The target is an HPr-rel-A system PqqD family protein from Cyanophyceae.

Target sequence: MSPLSSLTISNDGFAFNVTTGESYTLNRCAQMVLHRLRSSETQEQIVQAIASEFGMAQGIVERDVADFFQQLHRLGFAGANS

Starting nanobody, numbered sequentially along its chain: EVQLVESGGGVVQPGGSLRLSCAASGFTISSYSMYWYRQAAGIERELIAYISSYGDTFYVDSVKGRFTISRDNSENTMYLQMNSLRAEDTGLYYCARSERPGLFDIYPLRAPGHWGQGTLVTVSS

Computed backbone of the complex, before any changes:
Amino acid sequence: MSPLSSLTISNDGFAFNVTTGESYTLNRCAQMVLHRLRSSETQEQIVQAIASEFGMAQGIVERDVADFFQQLHRLGFAGANS
Amino acid sequence: EVQLVESGGGVVQPGGSLRLSCAASGFTISSYSMYWYRQAAGIERELIAYISSYGDTFYVDSVKGRFTISRDNSENTMYLQMNSLRAEDTGLYYCARSERPGLFDIYPLRAPGHWGQGTLVTVSS
């Protein structure tokens, strides 16, 4: 399990896991979620920020954020669910 | 059944234009991030562009300003408009869909698997 901090995120939407050497693309919403997690925002705060920024229903964003955290866990990143 | 069918490739001279199509069936393209990759002979498939489920676009530097990704949700089709084509743009072009629907996408840069036959673009003088 890699800590989420092992993922280096560039401004252009590429990310690199320094532990595994694997590279990823992140869309802008995913970059925003990860940035806010690293700033110690709660899941509720993140959901509200995304819903406001993109004009989306809070329930849809809440579901999608939960799914994204599970995806990060499946990719081997720790700390996404805490 | 999820299917992606690329079309619109052909032979053009340097400086020319082509428009590629990616017709999707079995899913709604507006719910997913959609990608264009290309593969030149003897090298690995490389990401060149994507469009997110909410309409944001990304382009690698080598095509930025020359290529435009778009989609027509009523036709369930994604497009790649390629202008100012160069010889180095020659290759087999593939479209792909993200694994999951929704707002957030984290996608391995070298996605595994085959997404279809691709459509061949040849830029030669």
């Amino acid at each position: 399990m890699s800590p989420l901090s092992s993922l280096t995120i560039s401004n252009d939407g590429f990310a690199f896991n320094v532990t595994t050497g694997e590279s990823y693309t992140l869309n802008r919403c995913a970059q925003m979620v990860l940035h806010r997690l690293r700033s110690s925002e709660t899941q509720e705060q993140i959901v509200q920020a995304i819903a406001s920024e993109f004009g989306m229903a809070q329930g849809i964003v809440e579901r999608d954020v939960a799914d994204f955290f599970q995806q990060l866990h499946r990719l081997g990143f720790a700390g996404a669910n805490s | 059944e999820v299917q992606l069918v690329e079309s619109g490739g052909g032979v053009v001279q340097p400086g020319g234009s082509l428009r590629l199509s990616c017709a999707a069936s079995g899913f709604t393209i507006s719910s997913y991030s959609m990608y264009w990759y290309r593969q030149a002979a003897g090298i690995e498939r490389e990401l060149i562009a994507y469009i997110s489920s909410y309409g944001d676009t990304f382009y690698v530097d080598s095509v930025k300003g020359r290529f435009t990704i778009s989609r027509d949700n009523s036709e369930n089709t994604m497009y790649l408009q390629m202008n100012s084509l160069r010889a180095e743009d020659t290759g087999l072009y593939y479209c792909a869909r993200s694994e999951r629907p929704g707002l957030f996408d984290i996608y391995p840069l070298r996605a595994p698997g085959h997404w279809g036959q691709g459509t061949l673009v040849t830029v030669s003088s």

All structures and binding outcomes here are computed predictions, not measurements.

## Candidate 1

Q: What do S52D, S53N and Y54F do in the binder's CDR2 loop?

A: They improve predicted binding and are carried forward. Asp52 lies against target Asn27, which Ser52 only grazed, and hydrogen bonds to the backbone of target Arg28. Asn53 adds a bond to Asn27. Binder Phe54 gives up the tyrosine's hydrogen bonds but rests against target Asn27, Arg28, Cys29 and Phe54. Elsewhere, binder Tyr35 gains a bond to target Thr25. No single swap can claim the credit.

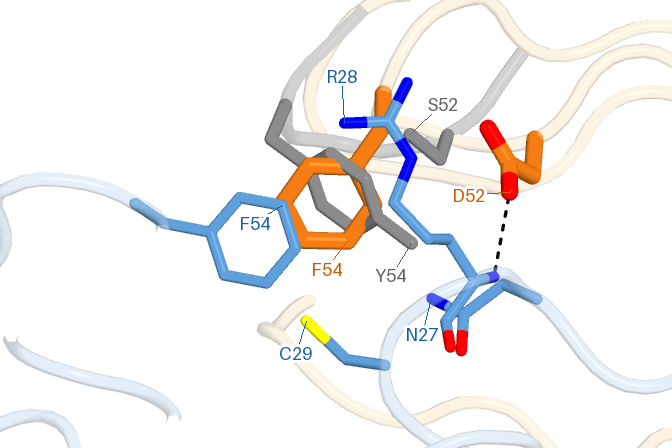
Y54F and S52D, with old side chains gray and new ones orange, beside target Asn27, Arg28, Cys29 and Phe54 in blue. Only one of the repeated predictions is pictured each time, with dashes for its possible hydrogen bonds; the text goes by what most predictions agree on, which may be fewer bonds.

## Candidate 2

Q: What does shortening a CDR3 side chain with L109V do?

A: The design is predicted to bind better, and Val109 is kept. Like leucine, it pairs backbones with target Ser23 and touches target Tyr24. Binder Phe58 gains contact with target Phe14, and binder Pro108 with target Leu75. Valine favors extended backbones, which may suit this pairing.

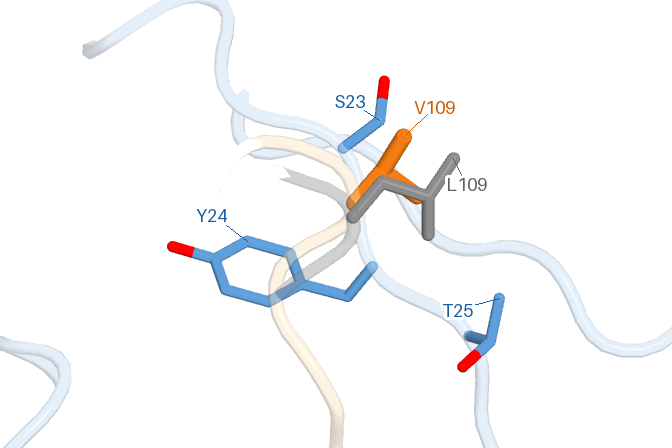
L109V beside target Ser23, Tyr24 and Thr25.

## Candidate 3

Q: How do S31D, D105E and V109G fare together?

A: Predicted binding is greatly reduced, and no reliable complex emerges. Previously, binder Ser31 had no steady contact, while Asp105 and Val109 paired with the target backbone at Asn27 and Ser23. A flexible glycine might loosen that pairing, but there are no new contacts to check.

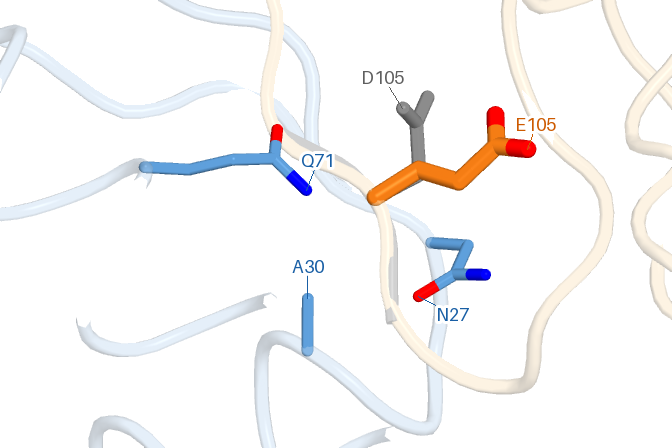
D105E with target Asn27, Ala30 and Gln71.

## Candidate 4

Q: What about Y50L, L103T and F104W?

A: This set is computed to be strongly unfavorable, and the binder cannot be placed with confidence. Binder Tyr50 had bonded to the target backbone at Gly13 and Leu26, and binder Leu103 had touched target Cys29 and Met56. Binder Phe104 had occupied a pocket including target Val33, Ile50, Val65 and Phe68. Tryptophan may be too bulky there, though any of the swaps could be responsible.

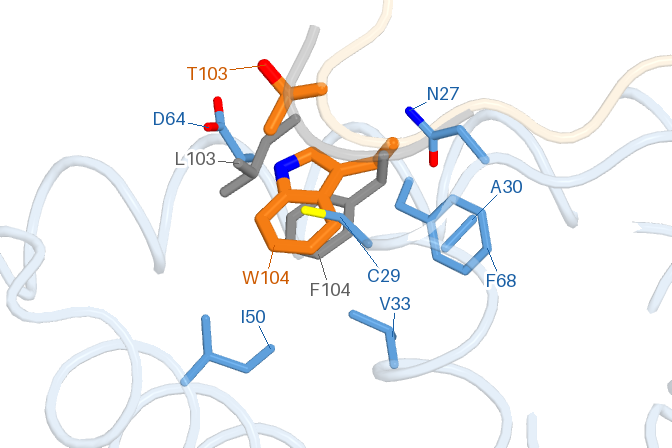
F104W and L103T among target residues including Cys29, Val33, Ile50 and Phe68.

## Candidate 5

Q: What follows from D52S, F58N and V109G?

A: The candidate is predicted to bind far worse, with no trustworthy structure. The swaps replace the aspartate bonded to target Arg28, the ring covering target Asp12, Gly13 and Phe14, and the valine beside target Ser23. Sharing V109G with candidate 3 makes glycine a suspect, without isolating it.

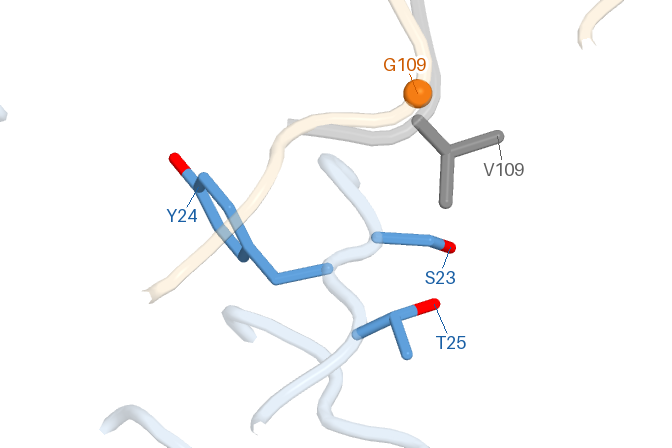
V109G next to target Ser23, Tyr24 and Thr25.

## Candidate 6

Q: What happens when Y35Q and Y50A replace two binder tyrosines?

A: Predicted binding is sharply reduced. Tyr35 had hydrogen bonded to target Thr25, while Tyr50 had touched target Phe14 and Thr25 and bonded to the nearby backbone. Neither replacement holds a steady contact, and a new bond from binder Tyr107 to Thr25 apparently cannot compensate.

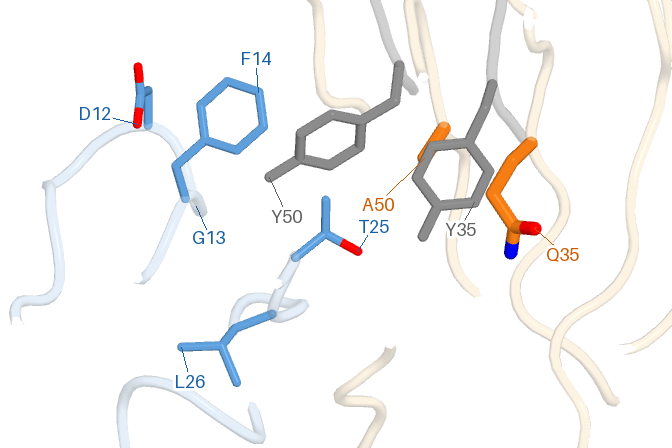
Y50A and Y35Q facing target Gly13, Phe14, Thr25 and Leu26.

## Candidate 7

Q: What does F54S do on its own?

A: The design is predicted to bind more weakly. The binder's ring lay across target Asn27, Arg28 and Cys29, whereas serine makes no lasting contact. Covering this patch probably takes a larger side chain.

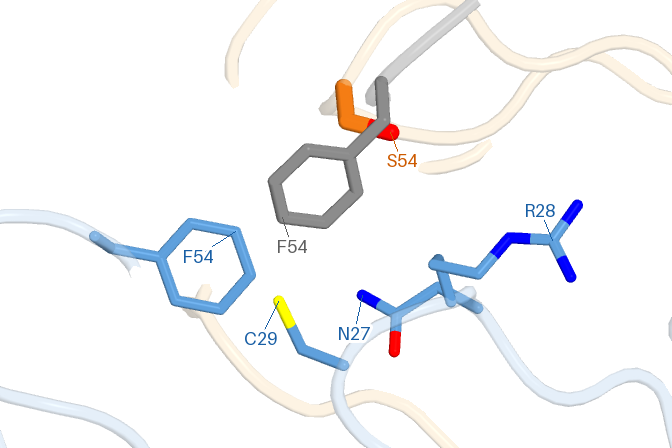
Binder F54S near target Asn27, Arg28, Cys29 and Phe54.

## Candidate 8

Q: What comes of adding a hydroxyl with F104Y?

A: It is computed to be highly unfavorable. Tyrosine meets the same target residues as phenylalanine (Cys29, Val33, Ile50, Asp64, Val65 and Phe68), so the contacts alone do not explain the drop. A plausible cost is burying a hydroxyl in a mostly nonpolar pocket without a hydrogen bond partner.

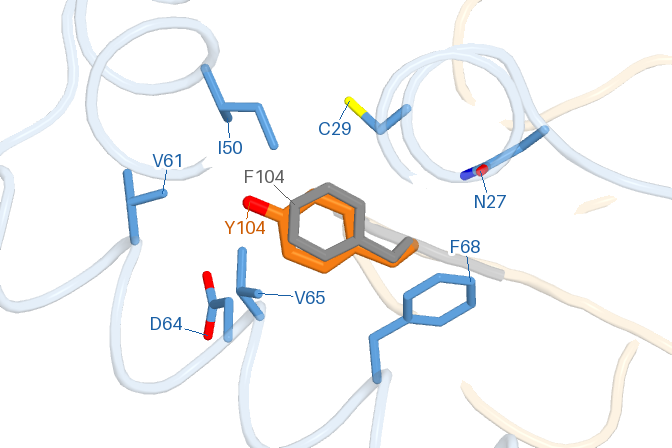
F104Y among target residues including Ile50, Asp64, Val65 and Phe68.

## Candidate 9

Q: How do P101S and D105E affect CDR3?

A: The candidate is predicted to bind more tightly and becomes the best design so far. Binder position 101 still has no steady contact, and Glu105 keeps the aspartate's backbone bonds to target Asn27. Target Gln71 now bonds to binder Arg100 and the Phe104 backbone instead of binder Ile106, and binder Phe54 gains a backbone bond to target Arg28. The benefit may therefore be indirect, and could come from either swap.

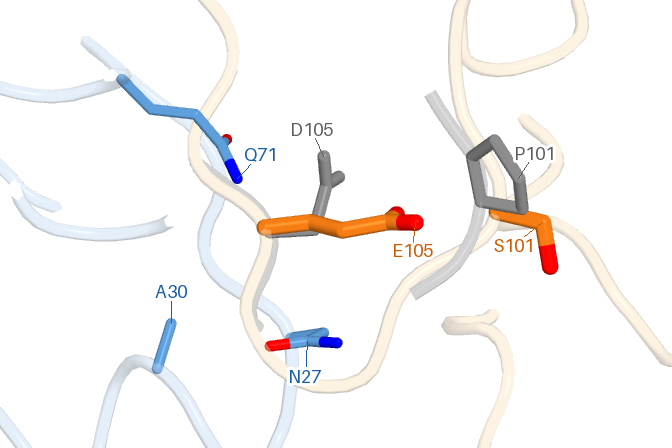
D105E and P101S with target Asn27, Ala30 and Gln71.

## Candidate 10

Q: What if Y50N, Y59V and F104G remove three aromatic rings?

A: Predicted binding is about unchanged, and the swaps are not kept. Asn50 only grazes target Thr25, Val59 loses a faint contact with target Phe14, and Gly104 largely vacates the pocket. Binder Ile106 regains its bond to target Gln71 and binder Val109 reaches target Phe14, but the contacts do not explain why such losses are tolerated.

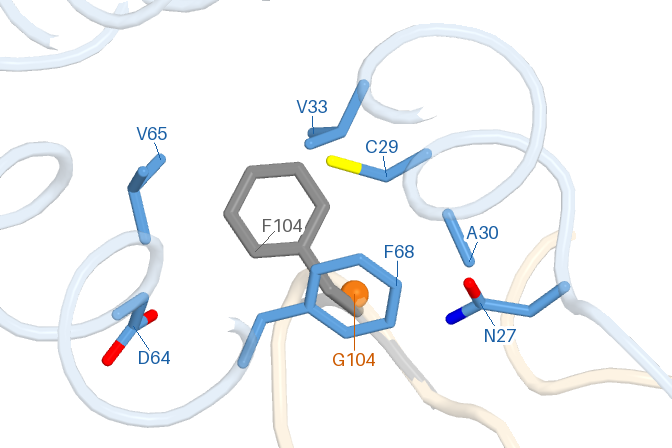
F104G with target Cys29, Ala30, Val33, Val65 and Phe68.

## Candidate 11

Q: Where do D52S and Y107F lead?

A: They are computed to be roughly neutral and are not adopted. Ser52 still touches target Asn27 but loses the bond to target Arg28, which seems dispensable here. Phe107 pairs with target Thr25 through its backbone, as tyrosine did, and that needs no hydroxyl.

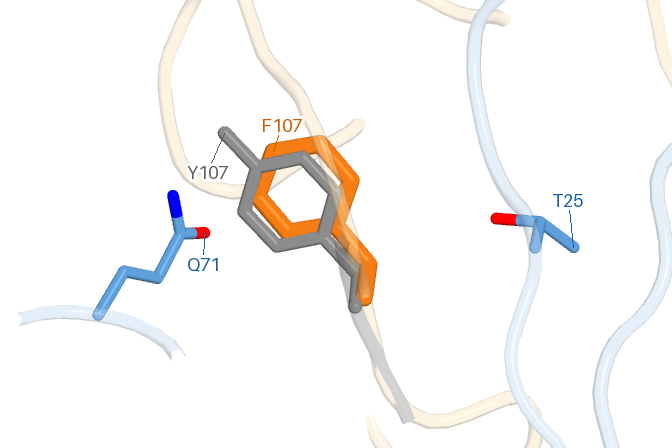
Y107F beside target Thr25 and Gln71.

## Candidate 12

Q: How does the pocket respond to F104I?

A: Predicted binding is essentially unchanged, so Phe104 stays. Isoleucine retains most pocket contacts but misses target Ile50, and the backbone bond to target Gln71 passes to binder Ile106. With the glycine and tyrosine results, this suggests that avoiding a poor fit matters more here than having a ring.

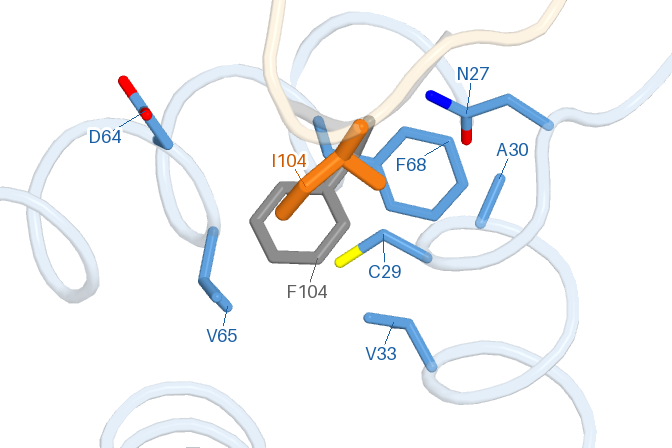
F104I with target Cys29, Ala30, Val33, Val65 and Phe68.

## Candidate 13

Q: What is the effect of F58L with I106Y?

A: The design is predicted to bind much more weakly. Binder Ile106 sat among target Tyr24, Leu26, Phe68, Leu72 and Leu75. Tyrosine bonds to target Gln71 but loses Leu26 and Leu72, perhaps because it fits this nonpolar hollow poorly. Leu58 also loses target Gly13, as does binder Tyr50's hydrogen bond, so the cost may be shared.

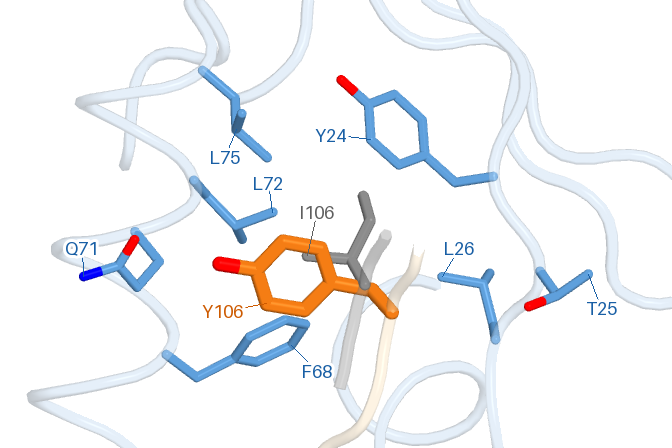
I106Y among target Tyr24, Leu26, Phe68, Gln71, Leu72 and Leu75.

## Candidate 14

Q: What does replacing a proline through P108T do?

A: It leaves predicted binding about level and is not retained. Threonine keeps contact with target Tyr24 and trades target Leu75 for Glu22, apparently an even exchange.

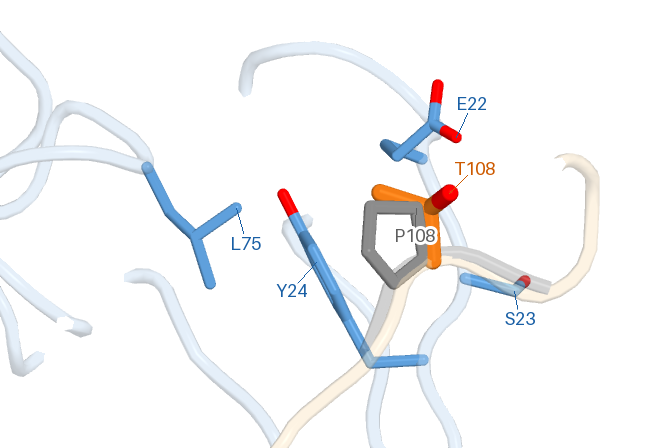
P108T near target Glu22, Ser23, Tyr24 and Leu75.

## Candidate 15

Q: And Y59L by itself?

A: The candidate is predicted to bind about as well as the best design so far, which stays in place. Binder Tyr59 only brushed target Phe14 and leucine has no steady contact, so little seems to be at stake.

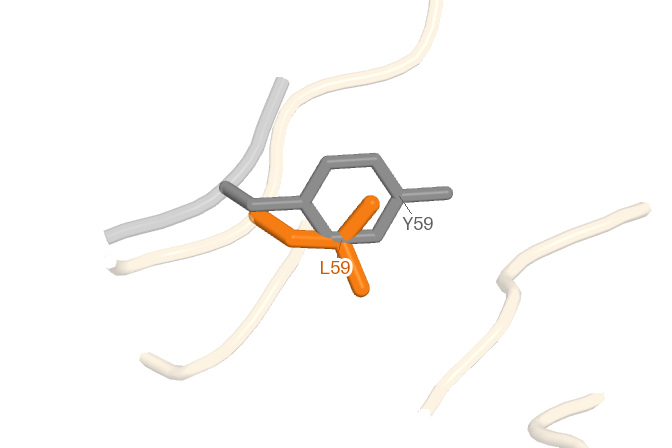
Y59L, with no target residue close enough to draw.

## Candidate 16

Q: What happens when N53S and F54Y restore two starting residues?

A: Predicted binding is reduced. Ser53 loses the hydrogen bond to target Asn27. Binder Tyr54 still covers target Asn27 through Cys29, but loses target Phe54 and the backbone bond to target Arg28. This supports the Asn53 and Phe54 pair in the binder without separating their roles.

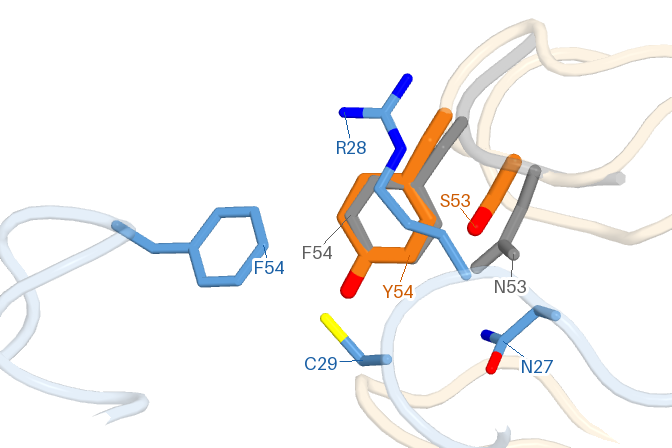
Binder F54Y and N53S beside target Asn27, Arg28, Cys29 and Phe54.

## Candidate 17

Q: How does Y35N with D56F turn out?

A: The pair is computed to be unfavorable. Asn35 loses the tyrosine's hold on target Thr25. Phe56 leans against target Arg28 but cannot form the aspartate's salt bridge. Either loss could matter.

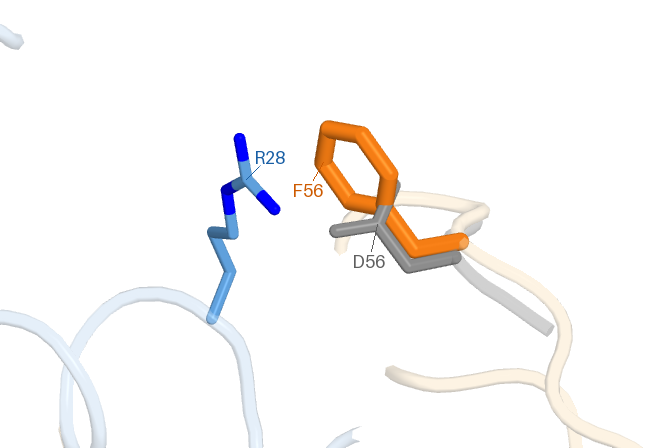
D56F beside target Arg28.

## Candidate 18

Q: What do Y35F, D56G and Y59M bring?

A: The design is predicted to bind worse. Phe35 still touches target Thr25 but has no hydroxyl to bond with it, and Gly56 drops the salt bridge to target Arg28. Met59 loses only a marginal contact, so the two polar losses are likelier causes.

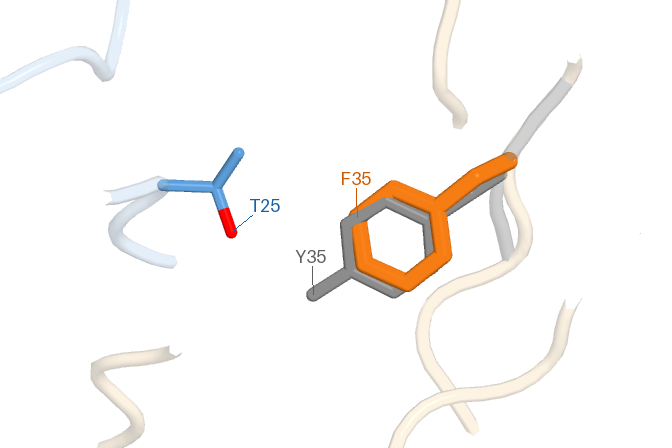
Y35F beside target Thr25.

## Candidate 19

Q: What results from Y35Q, F54E and I106L?

A: Predicted binding is greatly reduced. Gln35 loses target Thr25, Glu54 only skims target Asn27 through Cys29, and Leu106 no longer reaches target Leu72 or Leu75. Weakening several patches at once probably accounts for the large drop.

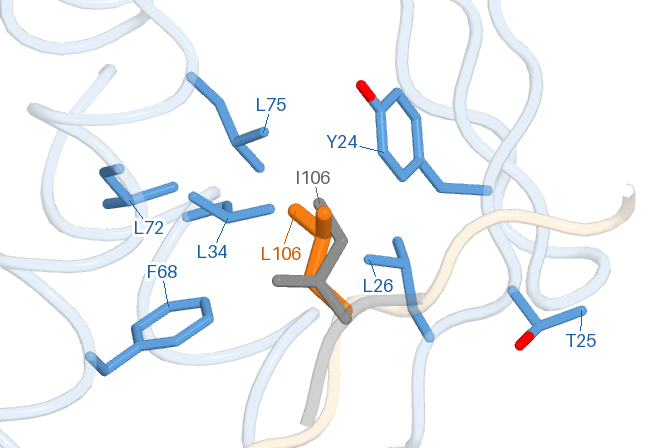
I106L among target Tyr24, Leu26, Phe68, Leu72 and Leu75.

## What the target wants

The overall best is candidate 9, carrying S52D, S53N, Y54F, P101S, D105E and L109V. It is predicted to bind far better than the start, with a confidently modelled interface.

Final sequence: EVQLVESGGGVVQPGGSLRLSCAASGFTISSYSMYWYRQAAGIERELIAYIDNFGDTFYVDSVKGRFTISRDNSENTMYLQMNSLRAEDTGLYYCARSERSGLFEIYPVRAPGHWGQGTLVTVSS

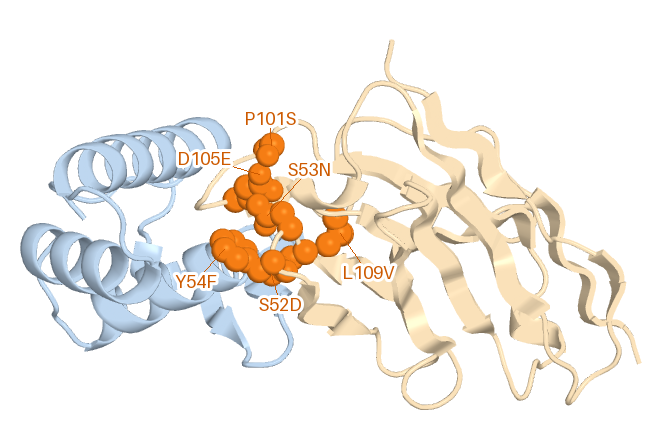
The final complex, with the target pale blue, the binder pale orange and changed side chains as orange spheres.

The predictions favor a CDR3 whose backbone at positions 105, 107 and 109 pairs with target Asn27, Thr25 and Ser23, with valine preferred to leucine at 109. Binder Ile106 suits the hollow around target Leu26 and Leu72. Phenylalanine or isoleucine suits position 104, although one combination tolerates glycine.

Outside CDR3, they favor binder Tyr35 bonding to target Thr25, Asn53 bonding to target Asn27, a phenylalanine at 54 covering that same patch, and Asp56 opposite target Arg28. Binder Tyr50 and Phe58 cover target Gly13 and Phe14, though Tyr50 is replaceable in one combination. Positions 52, 59, 107 and 108 allow some variation.

The clearest things to avoid in the binder are tyrosine at 104 and serine at 54, each tested alone. Glycine at 109 and replacements of Tyr35, Asp56, Phe58 or Ile106 always accompany reduced predicted binding, but that evidence comes only from combined swaps.